Side-chain changes in a nanobody directed at a Gracilibacillus SLAP domain-containing protein

The target was a SLAP domain-containing protein from Gracilibacillus, possibly a single domain of it.

Target sequence: MQRLFFEDAWNRTINDEDRLDIEKTFEQTKKDADDGVSFVPIRSAVNHRNDLLVTTLIHNFQSEAADLTNINIQLFQENKQITSQQIEETRLHLPAKTTMPWTFIFPKMGHENNSNVSISLKIGR

Starting nanobody, numbered sequentially: QLQLVESGGGLVQAGGSMRLSCAASRNIVGFVVGWHRQAPGKQRELVAKIQFLMIYYADSVKGRFTISRDNTKNTVYLQMNSLKVEDTAVYYCAAYNLNKMEYYWGQGTQVTVSS

Here is the predicted structure of the unmutated complex.
Amino acid sequence: MQRLFFEDAWNRTINDEDRLDIEKTFEQTKKDADDGVSFVPIRSAVNHRNDLLVTTLIHNFQSEAADLTNINIQLFQENKQITSQQIEETRLHLPAKTTMPWTFIFPKMGHENNSNVSISLKIGR
Amino acid sequence: QLQLVESGGGLVQAGGSMRLSCAASRNIVGFVVGWHRQAPGKQRELVAKIQFLMIYYADSVKGRFTISRDNTKNTVYLQMNSLKVEDTAVYYCAAYNLNKMEYYWGQGTQVTVSS
Repeated sequence: MQRLFFEDAWNRTINDEDRLDIEKTFEQTKKDADDGVSFVPIRSAVNHRNDLLVTTLIHNFQSEAADLTNINIQLFQENKQITSQQIEETRLHLPAKTTMPWTFIFPKMGHENNSNVSISLKIGR
Repeated sequence: QLQLVESGGGLVQAGGSMRLSCAASRNIVGFVVGWHRQAPGKQRELVAKIQFLMIYYADSVKGRFTISRDNTKNTVYLQMNSLKVEDTAVYYCAAYNLNKMEYYWGQGTQVTVSS
């Protein structure tokens, strides 16, 4: 059965409203029939440096751990790749049947924060 | 092999209200859902869309239209209030699979607003 896990920094800083939003979206998406790793972008925002911040639920639906500590993450608007970024992050190790919220930061892409297009994330090769 | 079927369209007087429904043939909880419309001789335009916590409305319908979804019924709704003649169009339900990056469309339902 799929579990929602907040890594330590999220646990220390998350406010009640954001926690409820994440929990609600987790309950909505935890029964996806995908048997791999999926990225569910749930919110986007722009910081003061004009970076695009994409809050994402990372679902590991596998019966084994997913090692995402060294990945290329690709940002799409609809079916068009907008940018990609190499991520080296030791915290991106997800146990079996575990969902973890994560905010991906795309430097200087704030102009792409446009709610009239669907955004998605994929692991590159 | 996702089928979307719209219902609820028809004739309504200006100032009136109408609710469109879109039934999905299977679970679409993880999909981005939306409504588009196409008036005669015009290009199809996005009216409203839900991607989880991100909701979009076209400027021409803000404050008058509300998109919602009922995940237990695999159904998407568009509540249209204060209808205007310029809202006359064929309305299409859309679902977008984020993982496959694929769109699925309904056949459309006609909405006609008379003055």

The structures and binding effects described here, however plausible, were computed rather than measured.

1. The first trial changed binder phenylalanine 52 to methionine in CDR2 and leucine 98 to proline in CDR3. Phe52 had packed against target Thr25, Thr29, Val40 and Ile42, and Leu98 against Ser120. The pair scored above the start and became the working design. Met52 kept the same partners while Pro98 only grazed the target. Binder Leu53 and Met54 gained contacts, although Gln51 lost a hydrogen bond; flexible methionine may have let the loop settle closer.

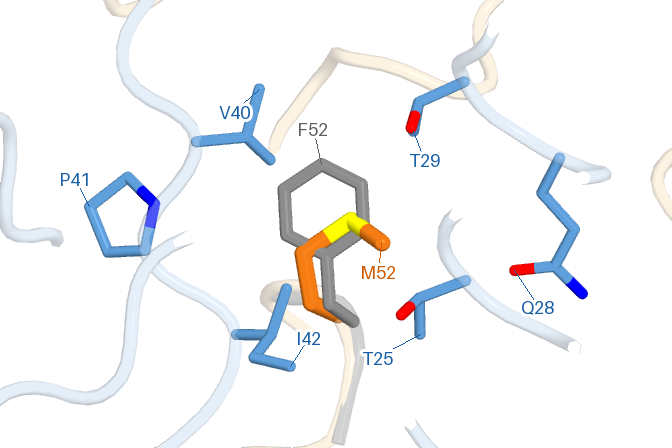
Phenylalanine 52 to methionine near target Thr25, Thr29, Val40 and Ile42, with the old side chain gray, the new one orange and target residues blue. Dashes in these pictures mark polar contacts in a single prediction; the description keeps to bonds found in a majority of the models.

2. In CDR3, asparagine 99 to glutamate was combined with tyrosine 103 to glutamate. Asn99 had hydrogen-bonded to target Asp34, and Tyr103 had both bonded to and rested against Glu78. The predicted loss was large. Neither glutamate found a steady partner, probably because both brought negative charge toward acidic target residues.

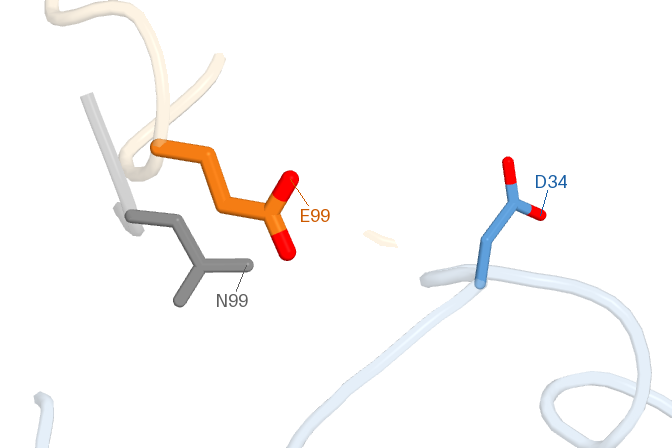
Asparagine 99 to glutamate, with target Asp34.

3. This trial changed methionine 52 to phenylalanine and methionine 54 to phenylalanine. Met52 had touched target Thr25, Thr29, Val40 and Ile42, and Met54 the strand residues Pro41, Ile42, Arg43 and Ile119. The variant scored far below the working design and could not be placed reliably on the target. Since the starting design had accommodated Phe52, a rigid ring at 54 was the likelier cause.

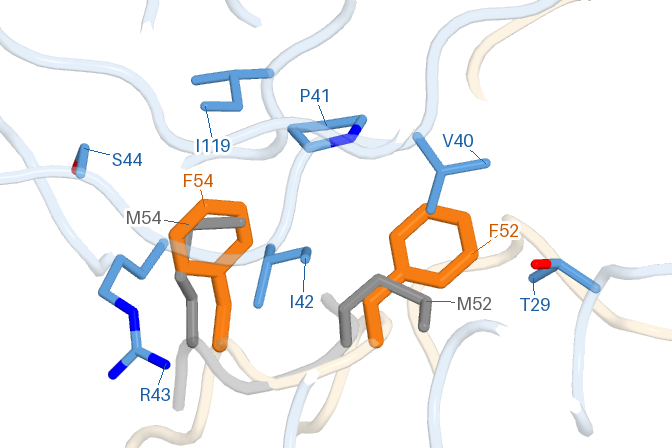
Methionines 52 and 54 to phenylalanine, with target Val40, Ile42, Arg43 and Ile119.

4. Glycine 30 to leucine in CDR1 accompanied tyrosine 96 to histidine in CDR3. Gly30 had made no lasting contact, whereas Tyr96 had lain against target Glu78 and Ser118 and bonded to the Glu78 backbone. The modelled interaction became stronger, and both changes were carried forward. Leu30 reached target Thr29 and Val40, and His96 hydrogen-bonded to Ser118. The added nonpolar packing plausibly outweighed contacts lost by binder Met52 and Met101.

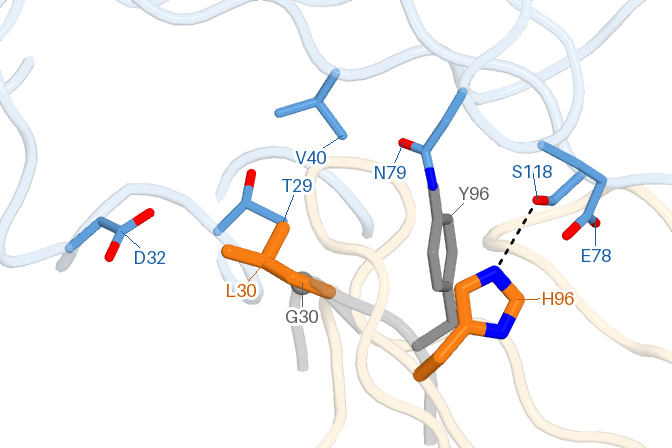
Tyrosine 96 to histidine and glycine 30 to leucine, with target Thr29, Val40, Glu78 and Ser118.

5. Next came lysine 49 to threonine and tyrosine 56 to glutamate, both in CDR2. Lys49 had formed a salt bridge with target Glu78 and a hydrogen bond to the Asn116 backbone, while Tyr56 had covered Ser115 and Asn116. The pair came out behind in the prediction. Thr49 only brushed target Ser115, and Glu56 no longer packed against Asn116. Threonine presumably lacked the reach and charge to replace lysine.

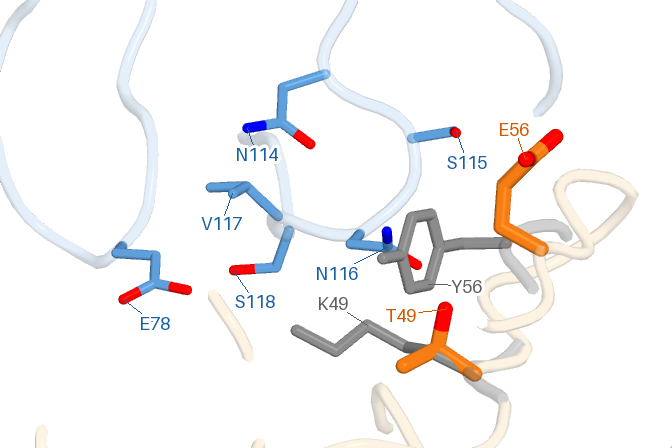
Lysine 49 to threonine and tyrosine 56 to glutamate, with target Glu78, Ser115 and Asn116.

6. Methionine 52 to threonine was paired with tyrosine 56 to valine. Met52 had contacted target Thr25, Val40 and Ile42, and Tyr56 the loop residues Ser115 and Asn116. A large predicted loss followed. Thr52 bonded to the target's Pro41 backbone but gave up Val40, and Val56 scarcely reached the loop. Both branched side chains were probably too short.

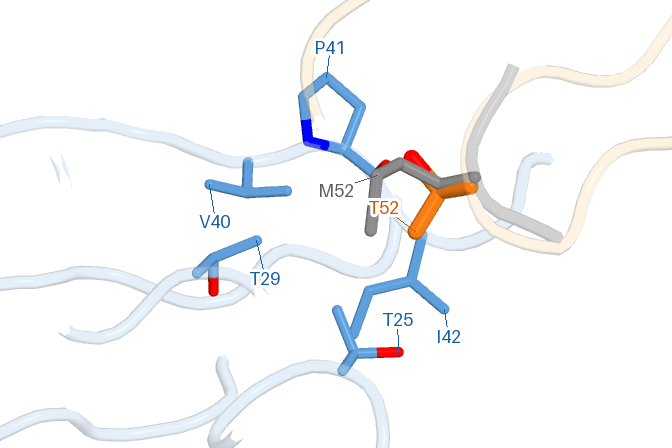
Methionine 52 to threonine, with target Thr25, Val40, Pro41 and Ile42.

7. The changes here were methionine 54 to leucine and, in CDR3, lysine 100 to leucine. Met54 had spanned target Pro41, Ile42, Arg43 and Ile119, whereas Lys100 had only skimmed Asn79. The modelled interaction became much weaker. Leu54 lost Pro41 and Ile119, and Leu100 had no steady partner. Given how little Lys100 had touched, losing methionine's long, unbranched chain seemed the better explanation.

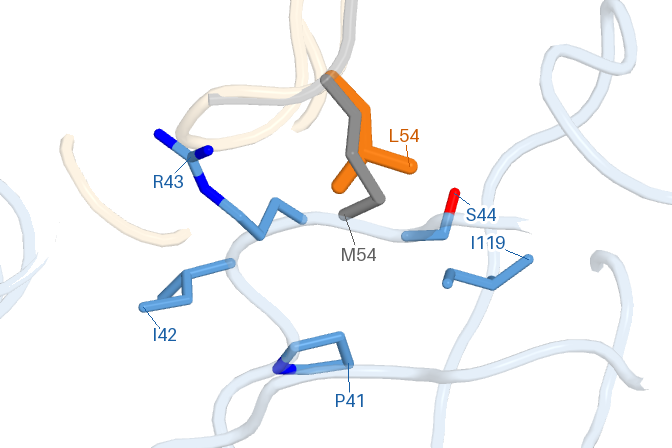
Methionine 54 to leucine, with target Pro41, Ile42, Arg43 and Ile119.

8. Leucine 30 to asparagine was tried with methionine 52 to glycine. The old residues had shared target Val40, with Leu30 also on Thr29 and Met52 on Thr25 and Ile42. This design came out far behind in the prediction. No reliable binding arrangement emerged, so the removal of nonpolar cover around Val40 remained only a possible cause.

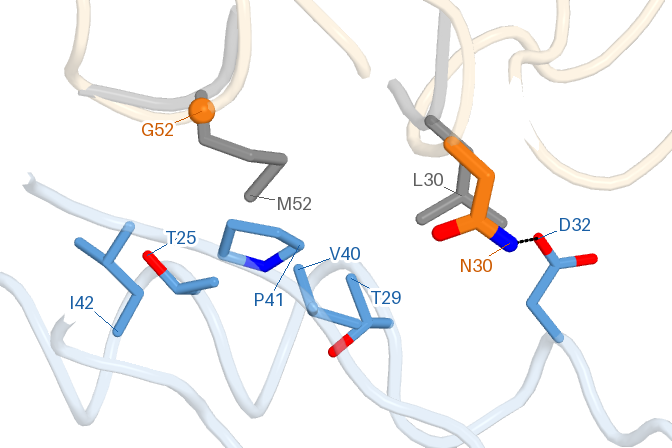
Methionine 52 to glycine and leucine 30 to asparagine, with target Thr25, Thr29, Val40 and Ile42.

9. This trial changed leucine 30 to phenylalanine and tyrosine 56 to arginine. Leu30 had met target Thr29 and Val40, and Tyr56 had met Ser115 and Asn116. The result scored below the working design. Phe30 added target Asp32 and Arg56 hydrogen-bonded to Asn116, but binder Leu46 and Leu53 lost their packing on Asn116 and Thr25, respectively. The new side chains may have nudged the binder out of position.

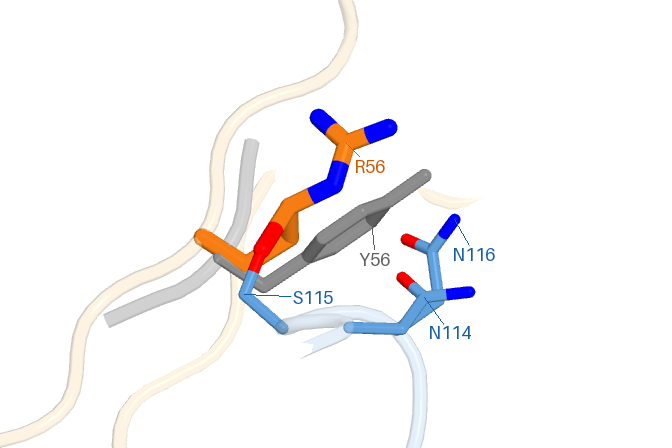
Tyrosine 56 to arginine, with target Asn114, Ser115 and Asn116.

10. Methionine 52 to serine and tyrosine 103 to serine replaced one residue lying on target Thr25, Val40 and Ile42 and another bonded to Glu78. The prediction showed a large loss. Ser52 retained only Ile42, and Ser103 made no consistent contact. Serine's hydroxyl apparently sat too near the backbone to stand in for tyrosine's.

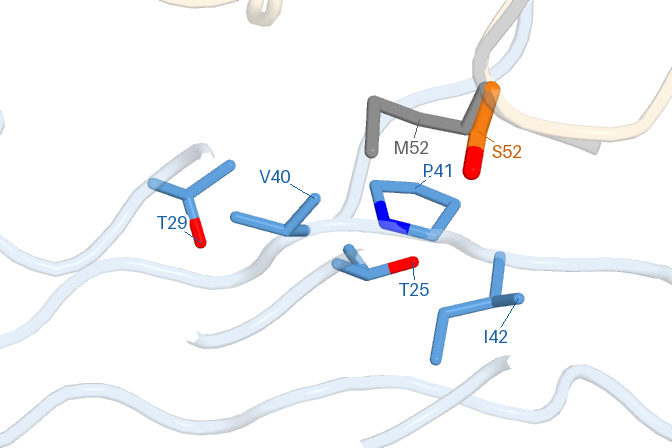
Methionine 52 to serine, with target Thr25, Val40 and Ile42.

11. Within CDR2, methionine 54 to glycine accompanied isoleucine 55 to threonine. Met54 had packed against target Pro41, Ile42, Arg43 and Ile119, while Ile55 had lacked a steady partner. The variant scored far below the working design, and its position on the target was uncertain. Glycine would have removed that packing and perhaps loosened the loop, though an indirect effect of Thr55 could not be excluded.

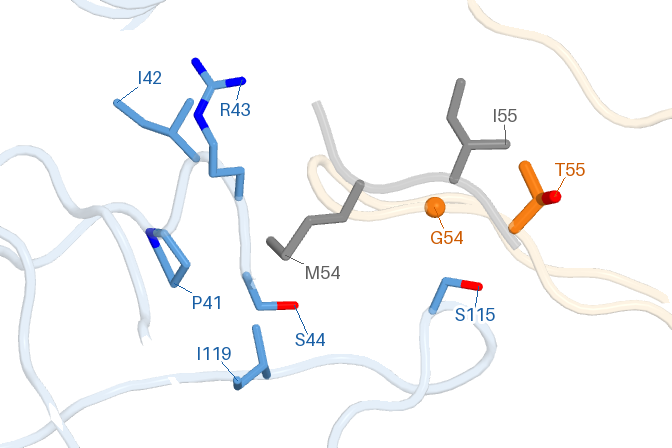
Methionine 54 to glycine and isoleucine 55 to threonine, with target Pro41, Ile42, Arg43 and Ile119.

12. Methionine 52 to leucine was combined with tyrosine 103 to threonine. As before, Met52 had touched target Thr25, Val40 and Ile42, and Tyr103 had bonded to Glu78. The modelled interaction became far weaker. Leu52 held only Val40, Thr103 made no steady contact, and binder His96 lost its bond to target Ser118. Hydrophobicity alone seemed insufficient to reproduce methionine's fit.

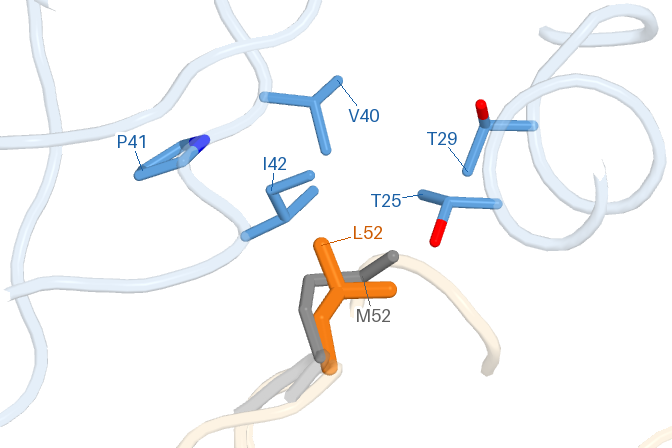
Methionine 52 to leucine, with target Thr25, Val40 and Ile42.

13. Valine 32 to alanine in CDR1 was paired with histidine 96 to tyrosine. Both old residues had engaged target Ser118, Val32 by packing and His96 by a hydrogen bond. The pair came out ahead in the prediction and became the working design. Ala32 hardly touched Ser118, while Tyr96 packed against Glu78 and Ser118 and bonded to the Glu78 and Asn79 backbones. Binder Met52, Met101 and Tyr103 also regained contacts. Alanine may have made room for the restored ring, but neither change was tested alone.

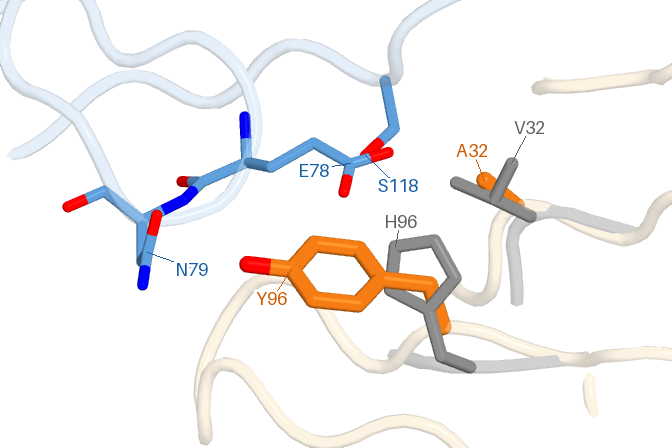
Histidine 96 to tyrosine and valine 32 to alanine, with target Glu78, Asn79 and Ser118.

14. The next changes were methionine 52 to asparagine and tyrosine 103 to threonine. Met52 had covered target Thr25, Thr29, Val40 and Ile42, and Tyr103 had packed against and bonded to Glu78. There was a predicted loss. Asn52 kept Ile42 and bonded to the Pro41 backbone, while Thr103 lost Glu78. The new hydrogen bond apparently could not make up for the missing contacts.

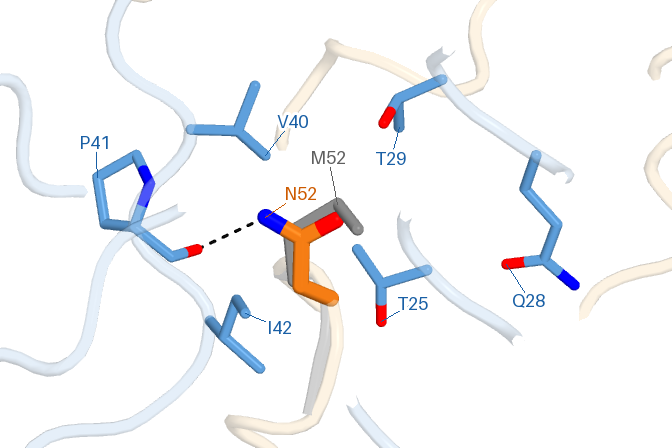
Methionine 52 to asparagine, with target Thr25, Val40, Pro41 and Ile42.

15. In CDR2, leucine 53 to phenylalanine accompanied tyrosine 56 to histidine. Leu53 had touched target Asp21, Thr25 and Ile42, with a backbone-to-backbone hydrogen bond to Ile42, and Tyr56 had rested on Ser115 and Asn116. The variant came out behind in the prediction. Phe53 kept the bond but exchanged Thr25 for Arg43, and His56 retained both partners. Binder Met52 also lost Thr29, suggesting a shift away from the target helix.

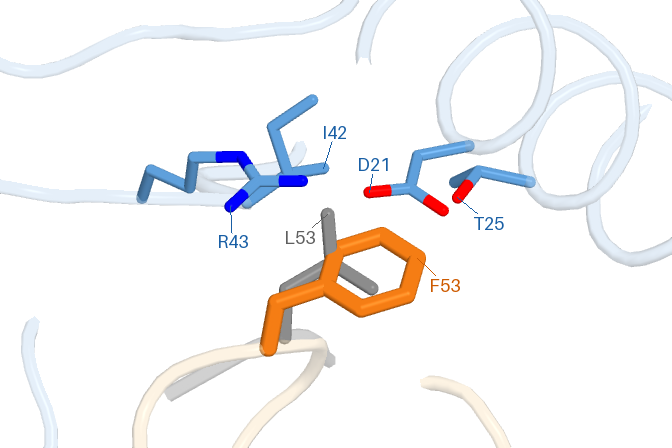
Leucine 53 to phenylalanine, with target Asp21, Thr25, Ile42 and Arg43.

16. Alanine 32 to glutamate was tried with tyrosine 56 to leucine. Ala32 had grazed target Ser118, and Tyr56 had packed against Ser115 and Asn116. The pair scored far below the working design. Glu32 contacted target Val117 and bonded to the Ser118 backbone, but Leu56 made only glancing contact and binder Lys49 lost its salt bridge to Glu78. The added carboxylate may have competed for that lysine.

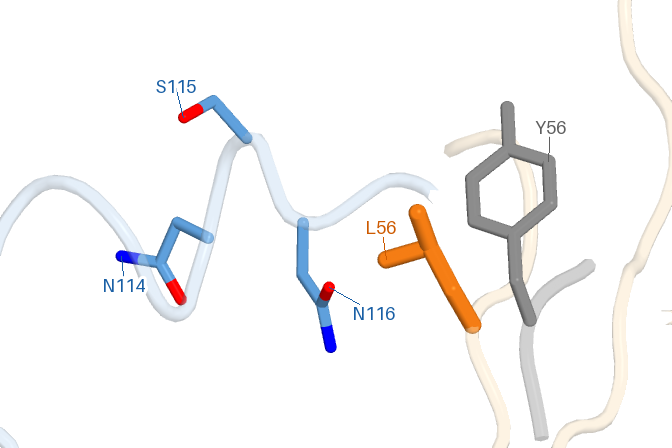
Tyrosine 56 to leucine, with target Asn114, Ser115 and Asn116.

17. In CDR3, tyrosine 96 to phenylalanine was combined with methionine 101 to phenylalanine. Tyr96 had bonded to the backbone of target Glu78 and Asn79, and Met101 had touched Phe76, Asn79 and Lys122. The prediction was essentially unchanged, and the working design was retained. Phe96 lost the bonds but still packed against Glu78 and Ser118, while Phe101 gained packing on Glu78 as binder Tyr103 lost it. Either the hydroxyl mattered little or the changes offset each other.

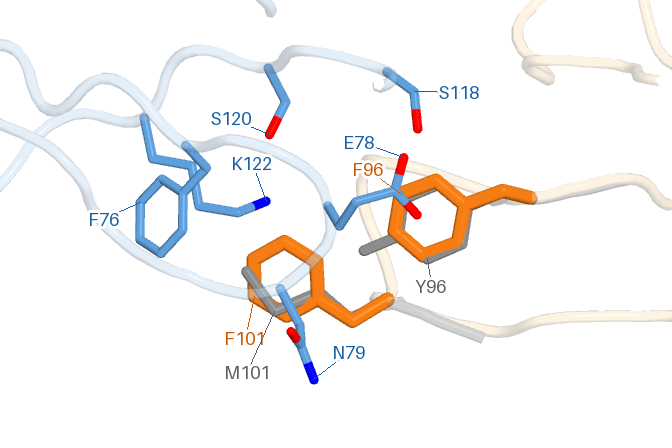
Methionine 101 to phenylalanine and tyrosine 96 to phenylalanine, with target Phe76, Glu78, Asn79 and Ser118.

The best design was that of trial 13, which scored far above the start. It carried glycine 30 to leucine, valine 32 to alanine, phenylalanine 52 to methionine and leucine 98 to proline, and its interface was predicted with confidence.

Final sequence: QLQLVESGGGLVQAGGSMRLSCAASRNIVLFAVGWHRQAPGKQRELVAKIQMLMIYYADSVKGRFTISRDNTKNTVYLQMNSLKVEDTAVYYCAAYNPNKMEYYWGQGTQVTVSS

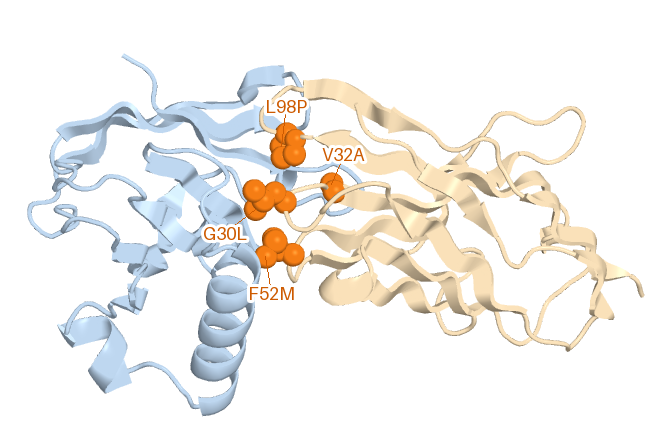
The final complex, with the target pale blue, the binder pale orange and side chains differing from the start as orange spheres.

Because changes came in pairs, preferences at single positions remained inferences. The predictions favored nonpolar cover of the target surface formed by helix residues Thr25 and Thr29 and the strand from Val40 to Arg43. The binder supplied this with flexible methionines at 52 and 54 and leucines at 30 and 53, supported by backbone pairing between Leu53 and target Ile42.

Around target Glu78 and the stretch from Ser115 to Ser118, the predictions favored a long, positive side chain at binder position 49, tyrosines at 56 and 103, and a tyrosine or phenylalanine ring at 96 together with a small residue at 32. Position 101 accommodated methionine or, alongside Phe96, phenylalanine. The predictions disfavored designs with shorter, branched or aromatic replacements for Met52 and Met54, phenylalanine at 30 or 53, replacement of Tyr56 or Tyr103, or glutamate near the target's acidic residues, and a new hydrogen bond seldom compensated for lost packing.